Reading the interface between a minibinder and an acyl carrier protein

The starting design is a helical minibinder of 94 residues, and it has no dependable modelled position on its target, an acyl carrier protein from Chloroflexota. Every structure and binding outcome here is a computed prediction, not a measurement.

The target reads: MSAVEDTVKDIVVKIVHCEREILKPEATFQDMKADSLDMVQVLVALEDEFGIEIPDEDAQKFKNFGDFVSYVEARVAEKKGNA

The starting binder reads: SEVDALIALWREFVRAYNEHDPAAIDLAIALYRNIFRFAQRRGMTGADRRALDTIFELLTQVRAARRAGDEREIRRLLAEIITTAGQYLERVHN

Structure prediction before any mutation:
């Protein structure tokens, strides 16, 4: 489990108030019981934490938590490589 | 301009609030996210972060009020977001 994934889980648990154990790669946002306000707050928190931007069009493509983590990991890696 | 677009979004939020449009909460969220991105792109100052933290806390309280069914509290909080965001946009517009 990457440090990025660990941090993403911490943020999701803090904002959504879901059980950390449900945050498996296949978990859907419905499984998390997160509404649209929760998800925007999570996205903003992640953008602030990692210094990245997550466009709405990309965020709407995530099918599950695994897609979400993979996207964030890629954006963090891209930022480090471009910095 | 980016600031003009933010002001237009803010005006749409204010309209929805005044008309008791159920989209008002969604517009407040969109406004917050777009202000955050704007501030991040131009270099987040301490003042920017304080304004954004204030709006974020207000949105957190909106979420709680919505779950409690407290419509009066929702409207009070949305009005505070309108004021806070408006003051921010006025400052960055100049």
């Amino acid at each position: 489990m990457s440090a990025v994934e660990d941090t993403v889980k911490d943020i999701v648990v803090k904002i959504v108030h879901c059980e950390r154990e449900i945050l498996k790669p296949e978990a859907t946002f419905q499984d998390m019981k997160a509404d649209s306000l929760d998800m925007v707050q999570v996205l903003v928190a992640l953008e602030d934490e990692f210094g990245i931007e997550i466009p709405d069009e990309d965020a709407q493509k995530f099918k599950n938590f695994g897609d979400f983590v993979s996207y964030v990991e890629a954006r963090v890696a891209e930022k480090k490589g471009n910095a | 301009s980016e600031v003009d677009a933010l002001i237009a979004l803010w005006r749409e939020f204010v309209r929805a609030y005044n008309e008791h449009d159920p989209a008002a909460i969604d517009l407040a969220i969109a406004l917050y996210r777009n202000i955050f991105r704007f501030a991040q792109r131009r270099g987040m100052t301490g003042a920017d972060r304080r304004a954004l933290d204030t709006i974020f806390e207000l949105l957190t309280q909106v979420r709680a009020a919505r779950r409690a069914g407290d419509e009066r509290e929702i409207r009070r909080l949305l009005a505070e977001i309108i004021t806070t965001a408006g003051q921010y946009l006025e400052r960055v517009h100049n």

Each mutant is made from the best binder so far, called the template, and compared with it. Mutations are always in the binder.

Were the binder to carry aspartate in place of Phe36, how would it fare? Likely worse than the template. An aromatic ring on helix 2 gives way to a short acid, but neither version can be placed reliably on the target, so contacts cannot explain the drop. Phe36 stays.

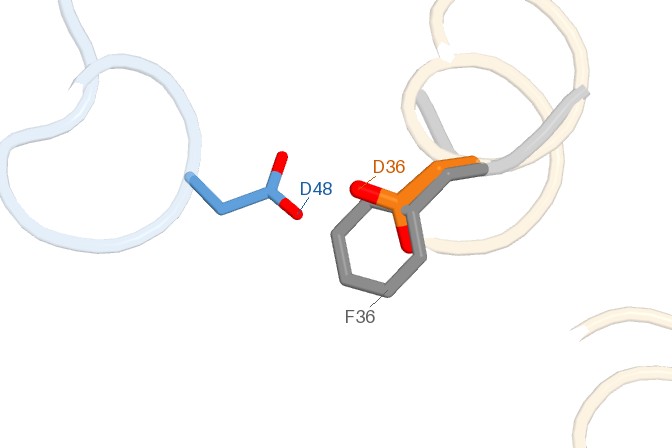
Aspartate in place of Phe36, with the old binder laid onto the new pose, the old side chain gray, the new one orange and the target's Asp48 blue. Dashes in these pictures mark polar contacts in a single prediction; a bond that most other predictions lack is treated as absent in the text.

Does lysine in place of Arg63 damage the interface? No, it likely benefits binding a great deal. The binder now takes a definite position. Lys63, on helix 3, forms a salt bridge with the target's Asp38, lies against its Leu37, and hydrogen bonds to its Gln41 and the backbone of its Ile15. Arginine is also positive, so the advantage may lie in how lysine's compact tip fits among these partners. This mutant becomes the template.

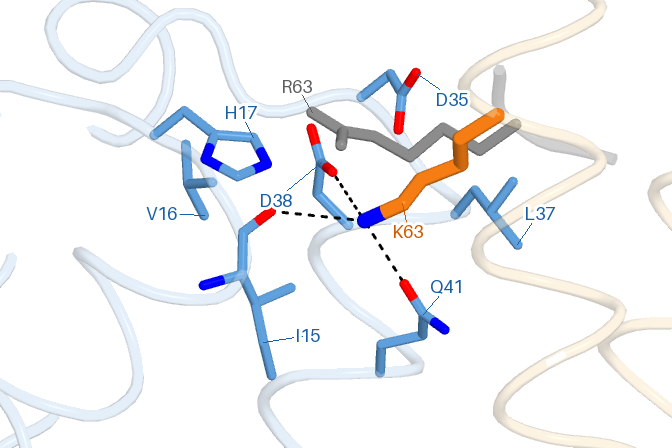
Lysine in place of Arg63, with target residues including Ile15, Leu37, Asp38 and Gln41.

Is binding up, down or flat with histidine in place of Thr60? Sharply down, the prediction says. Thr60, on helix 3, hydrogen bonds to the target's Gln41, whereas with histidine the whole binder loses its settled position. The larger ring may crowd this spot. Thr60 is kept.

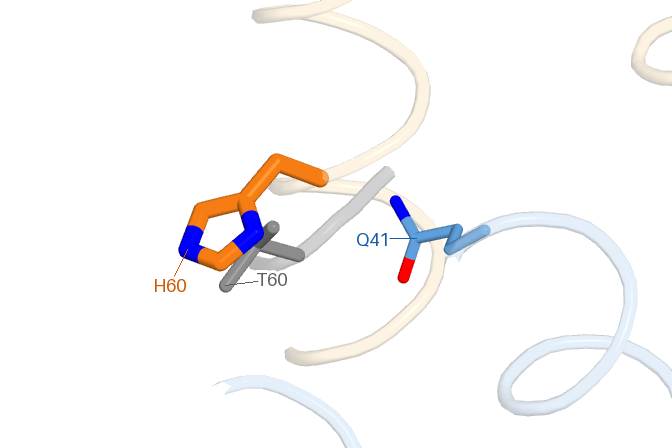
Histidine in place of Thr60, with the target's Gln41.

Is the mutant with asparagine in place of Phe56 going to bind worse? No, it is predicted to bind far better. Phe56, on helix 3, rests against the target's Ile15 and Gln41 and hydrogen bonds to that glutamine through its backbone. Asparagine keeps the backbone bond and adds a side-chain bond to Gln41, while the binder's Ile25 comes to lie against the target's Leu37. A small amide, able to donate and accept hydrogen bonds, seems to suit the glutamine better than a bulky ring. Asn56 joins the template.

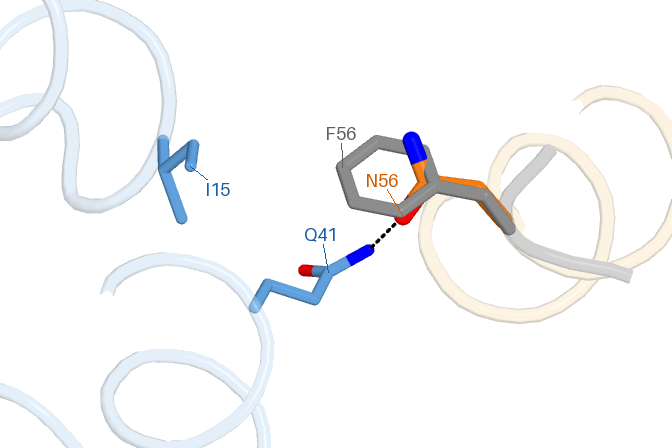
Asparagine in place of Phe56, with the target's Ile15 and Gln41.

Could phenylalanine in place of Tyr32 give the binder a tighter hold? No, the modelled hold stays similar. Either ring, projecting from helix 2, covers the target's Val44, which suggests that the hydroxyl adds little. The template keeps Tyr32.

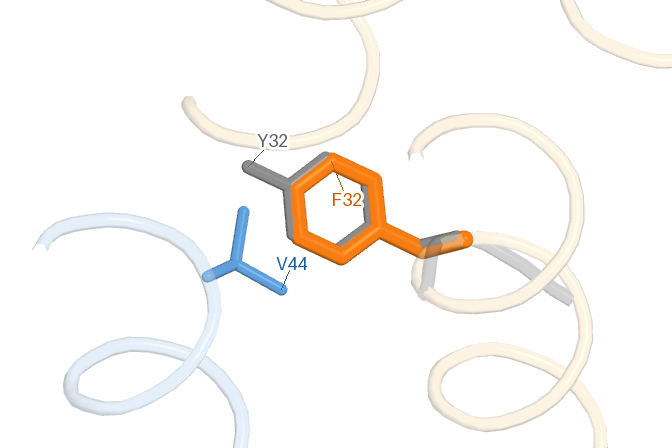
Phenylalanine in place of Tyr32, with the target's Val44.

What is the effect of leucine in place of Phe13, glycine in place of Ile29 and leucine in place of Arg33? Favorable: predicted binding improves. Position 13, on helix 1, makes no lasting contact either way. On helix 2, Ile29 leans on the target's Val40, while glycine only grazes Val40 and Leu37. Arg33 lies along the target's Val40, Leu43 and Val44, forms salt bridges with its Glu47 and Asp56, and bonds to its Ile54 backbone; leucine keeps just the Val44 contact.

Elsewhere, the binder's Arg37 gains a salt bridge to target Asp56, its Asp26 a hydrogen bond to target Ser36, and its Leu59 a contact with target Leu37. These gains may outweigh the losses, though no single mutation can be credited. All three pass into the template.

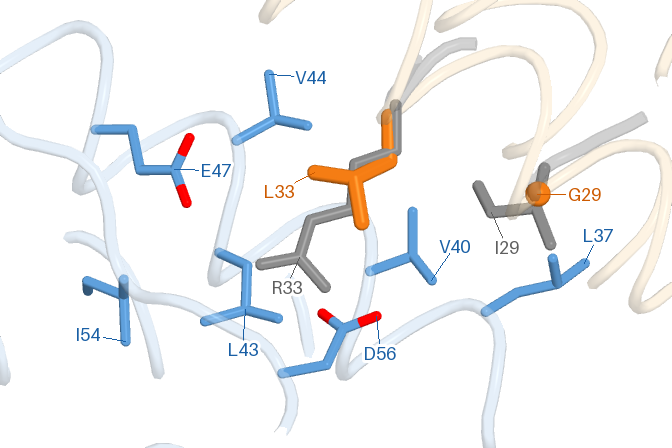
Leucine in place of Arg33 and glycine in place of Ile29, with target residues including Val40, Val44, Glu47 and Asp56.

How would a binder with phenylalanine in place of Ala51 fare? Likely on par with the template. Neither side chain at this helix 3 position engages the target steadily, so the added ring appears to have nothing to grip. Ala51 remains.

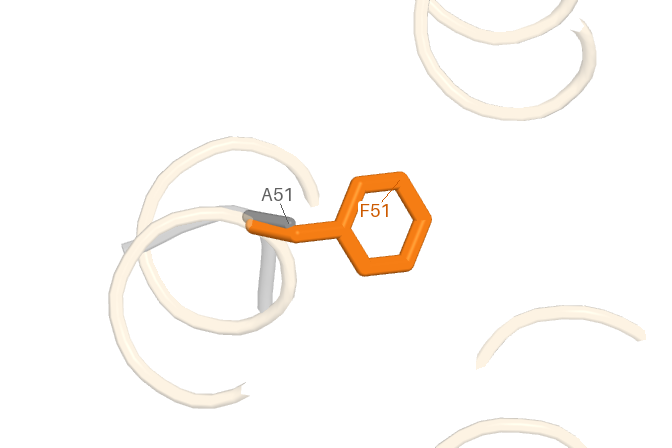
Phenylalanine in place of Ala51, with no target residue close enough to draw.

Do serine in place of Leu33, tryptophan in place of Arg37 and methionine in place of Arg49 harm the interface? Yes, binding likely suffers badly. Serine only brushes the target's Val40 and Val44, where leucine sits against Val44. Arg37, on helix 2, pairs with the target's Glu47 and Asp56 and bonds to its Ile54 backbone; tryptophan instead lies on the target's Ile52 and Glu53, hydrogen bonding to the latter. On helix 3, methionine gives up the salt bridge from Arg49 to target Asp48. Lost charge pairing is a plausible cause, although the effects cannot be separated. None is kept.

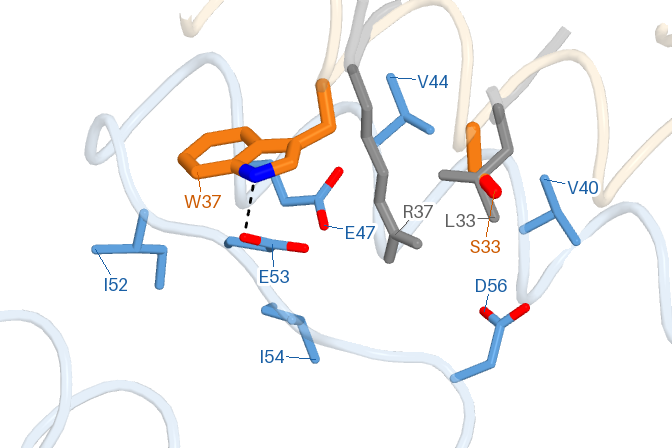
Tryptophan in place of Arg37 and serine in place of Leu33, with target residues including Val44, Glu47, Glu53 and Asp56.

Does binding rise, fall or stay flat with tyrosine in place of Leu13? It is expected to stay flat. Like leucine and phenylalanine before it, tyrosine finds no regular partner on the target from this site on helix 1. Leu13 stays.

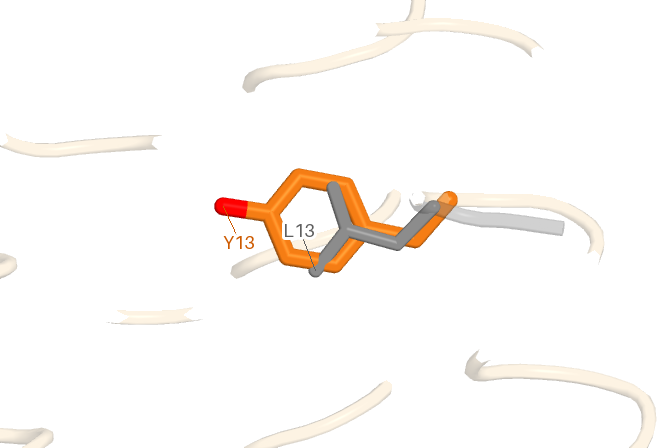
Tyrosine in place of Leu13, with no target residue near enough to show.

Will the mutant with tryptophan in place of Gly29 bind worse? Yes, far worse, by prediction. Tryptophan presses on the target's Leu37 and Val40, which glycine hardly reaches, but its neighbors on helix 2 pay for this: Asp26 loses its bond to target Ser36, and Leu33 leaves target Val44. The large ring probably props the helix away from the surface. The template retains glycine.

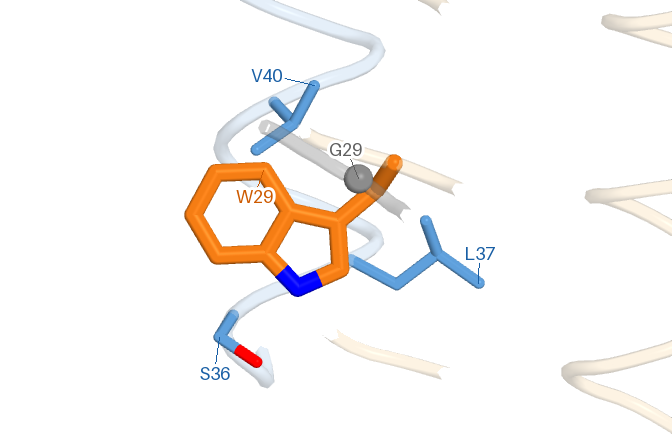
Tryptophan in place of Gly29, with the target's Ser36, Leu37 and Val40.

Could valine in place of Leu33, threonine in place of Arg49 and leucine in place of Lys63 tighten the hold? No, the computed hold is much looser. Valine still meets the target's Val44, but threonine drops the salt bridge to its Asp48. Leu63 touches the target's Asp35, Leu37 and Asp38 without lysine's salt bridge or hydrogen bonds. The binder's Arg67 now pairs with target Asp38, apparently too little to offset the combined losses. The template is unchanged.

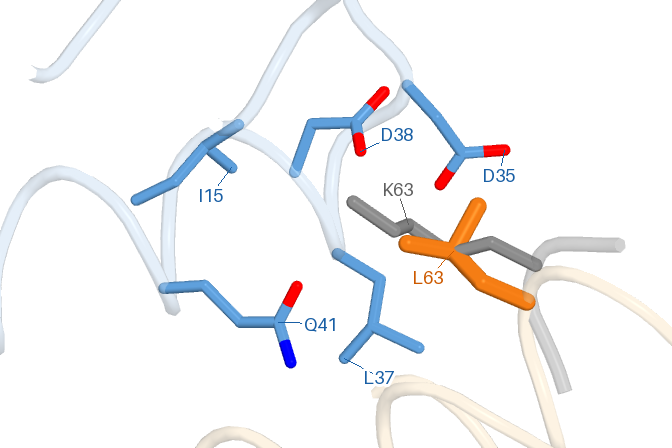
Leucine in place of Lys63, with the target's Ile15, Asp35, Leu37, Asp38 and Gln41.

How do proline in place of Leu33, tyrosine in place of Phe36 and leucine in place of Asn56 affect binding? Unfavorably: predicted binding suffers greatly. In the template, Leu33 and Phe36 share the target's Val44, Phe36 also lies along its Glu47 and Asp48, and Asn56 bonds to its Gln41. The mutant cannot be placed with any certainty. Proline may disturb helix 2, and leucine's side chain cannot hydrogen bond, but the blame cannot be divided. All three are set aside.

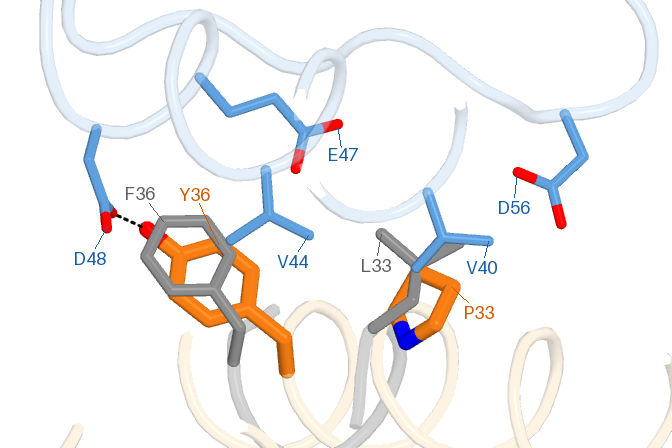
Tyrosine in place of Phe36 and proline in place of Leu33, with the target's Val40, Val44, Glu47, Asp48 and Asp56.

Were the binder given isoleucine in place of Glu12, how would it compare? Likely level with the template. This helix 1 position has no persistent contact with the target, whether acidic or nonpolar. Glu12 is retained.

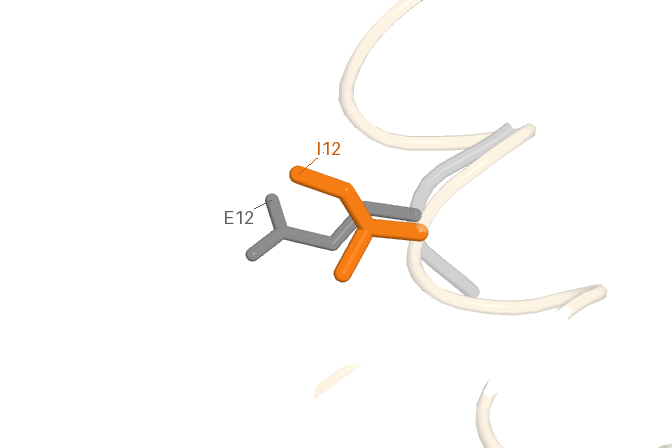
Isoleucine in place of Glu12, with no target residue within drawing range.

Is the interface damaged by asparagine in place of Phe36, tyrosine in place of Asn56 and tryptophan in place of Leu59? Yes, binding likely suffers severely. The template uses these residues to meet the target's Val44, Gln41 and Leu37 respectively, and the mutant has no trustworthy position at all. Removing a ring from helix 2 while adding large ones to helix 3 may spoil the fit, though no mutation is isolated here. The template stands.

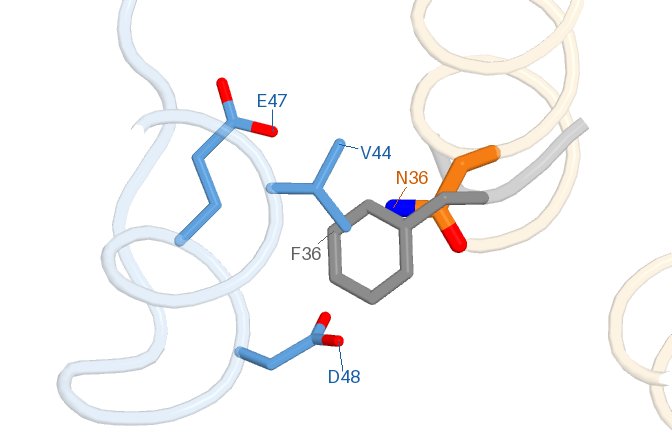
Asparagine in place of Phe36, with the target's Val44, Glu47 and Asp48.

Up, down or flat: where does binding go with glycine in place of Thr60? Flat, as modelled. Glycine loses threonine's hydrogen bond and only skims the target's Gln41, so that bond seems dispensable. This suggests that histidine's trouble at the same position comes from its bulk more than from a missing bond. Thr60 stays.

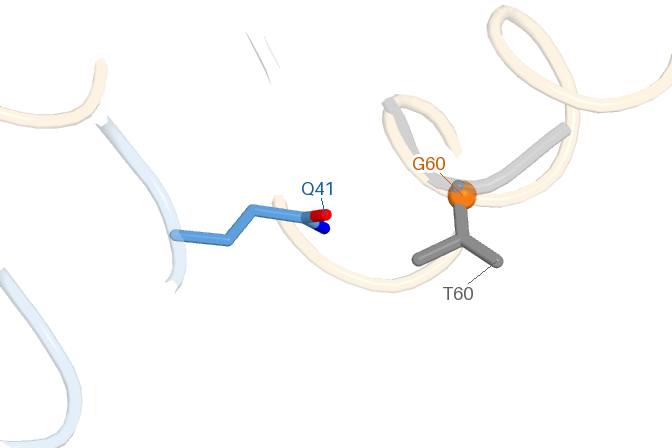
Glycine in place of Thr60, with the target's Gln41.

Is a binder with phenylalanine in place of Ile25 going to bind worse? No, it is expected to bind about equally. Ile25, on helix 2, nestles against the target's Leu37, while the ring makes only glancing contact. The binder's Leu59 and Lys63 also meet that leucine in the template, which may explain the tolerance. Ile25 is kept.

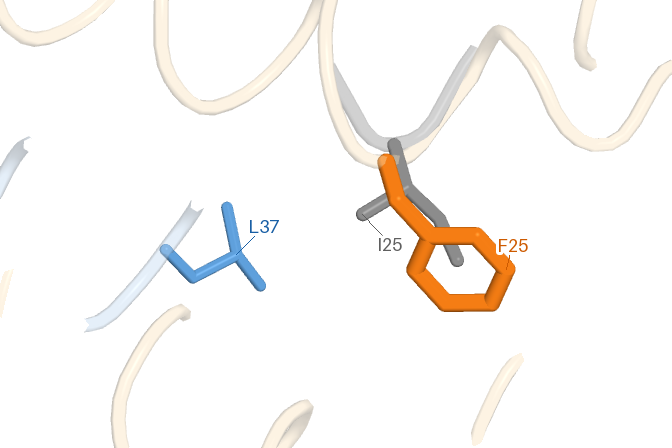
Phenylalanine in place of Ile25, with the target's Leu37.

Might arginine in place of Gln40 strengthen the hold? No, the predicted hold is much the same. Gln40, on helix 2, hydrogen bonds to the backbone of the target's Glu47. Arginine bonds instead to the target's Gly51 backbone and lies over Gly51 and Ile52. It looks like an even trade, with the added charge finding no salt bridge. Gln40 remains.

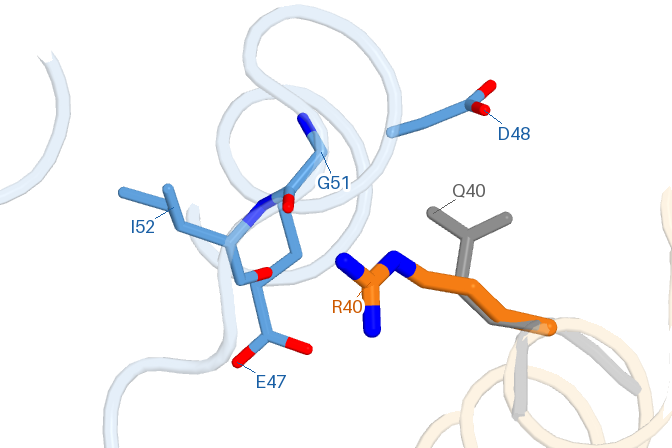
Arginine in place of Gln40, with the target's Glu47, Asp48, Gly51 and Ile52.

What is the effect of tyrosine in place of Phe36, methionine in place of Arg37 and aspartate in place of Arg49? Unfavorable: computed binding falls steeply. Tyrosine preserves the ring's contacts and adds a hydrogen bond to target Asp48, and the binder's Arg41 settles against target Glu53. But methionine scarcely reaches the target's Glu47 and Ile54, losing the salt bridges to Glu47 and Asp56, and Asp49 has no steady contact where arginine pairs with target Asp48. Removing positive charge opposite an acidic surface is the probable cause, though the mutations are only seen together. None is carried forward.

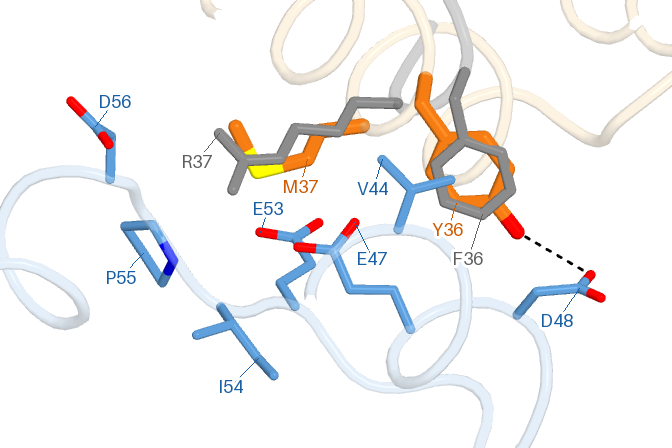
Tyrosine in place of Phe36 and methionine in place of Arg37, with target residues including Val44, Glu47, Asp48, Ile54 and Asp56.

The best design overall carries Leu13, Gly29, Leu33, Asn56 and Lys63. It is predicted to bind far better than the starting design, and its interface is modelled with confidence.

Its sequence reads: SEVDALIALWRELVRAYNEHDPAAIDLAGALYLNIFRFAQRRGMTGADRRALDTINELLTQVKAARRAGDEREIRRLLAEIITTAGQYLERVHN

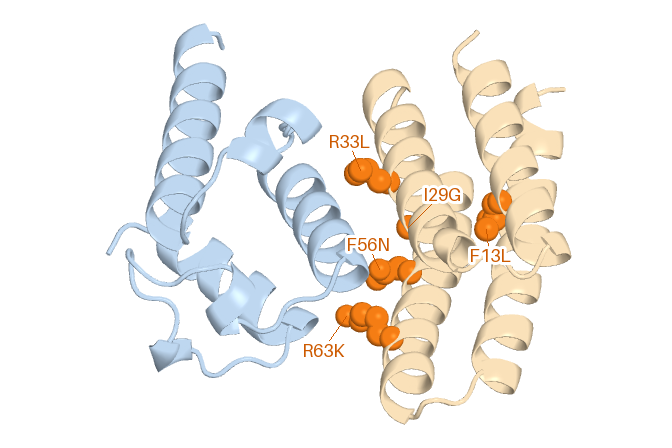
The whole final complex, with the target pale blue, the binder pale orange and the side chains that differ from the start as orange spheres.

For this target, the predictions favor a binder whose helices 2 and 3 cover a nonpolar strip and meet the surrounding acids with positive charge. Binder Ile25, Leu59 and Val62 gather on target Leu37, while binder Tyr32, Leu33 and Phe36 cover target Val44. Either tyrosine or phenylalanine serves at position 32. Among the polar contacts, the clearest preferences are lysine at 63, reaching target Asp38 and Gln41, and asparagine at 56, also bonding to that glutamine. Arginine appears favored at 37, opposite target Glu47 and Asp56, and at 49, opposite target Asp48, although that evidence comes from combined mutations. Binder Asp26, Gln40 and Arg41 add polar links to the target's Ser36, Glu47 backbone and Glu53 respectively.

The predictions argue against large rings at binder positions 29 and 60, an acid at 36, and combinations that strip away salt bridges, put proline in helix 2 or crowd positions 56 and 59. They show little to gain from the changes tried at 12, 13 and 51, which make no lasting contact with the target.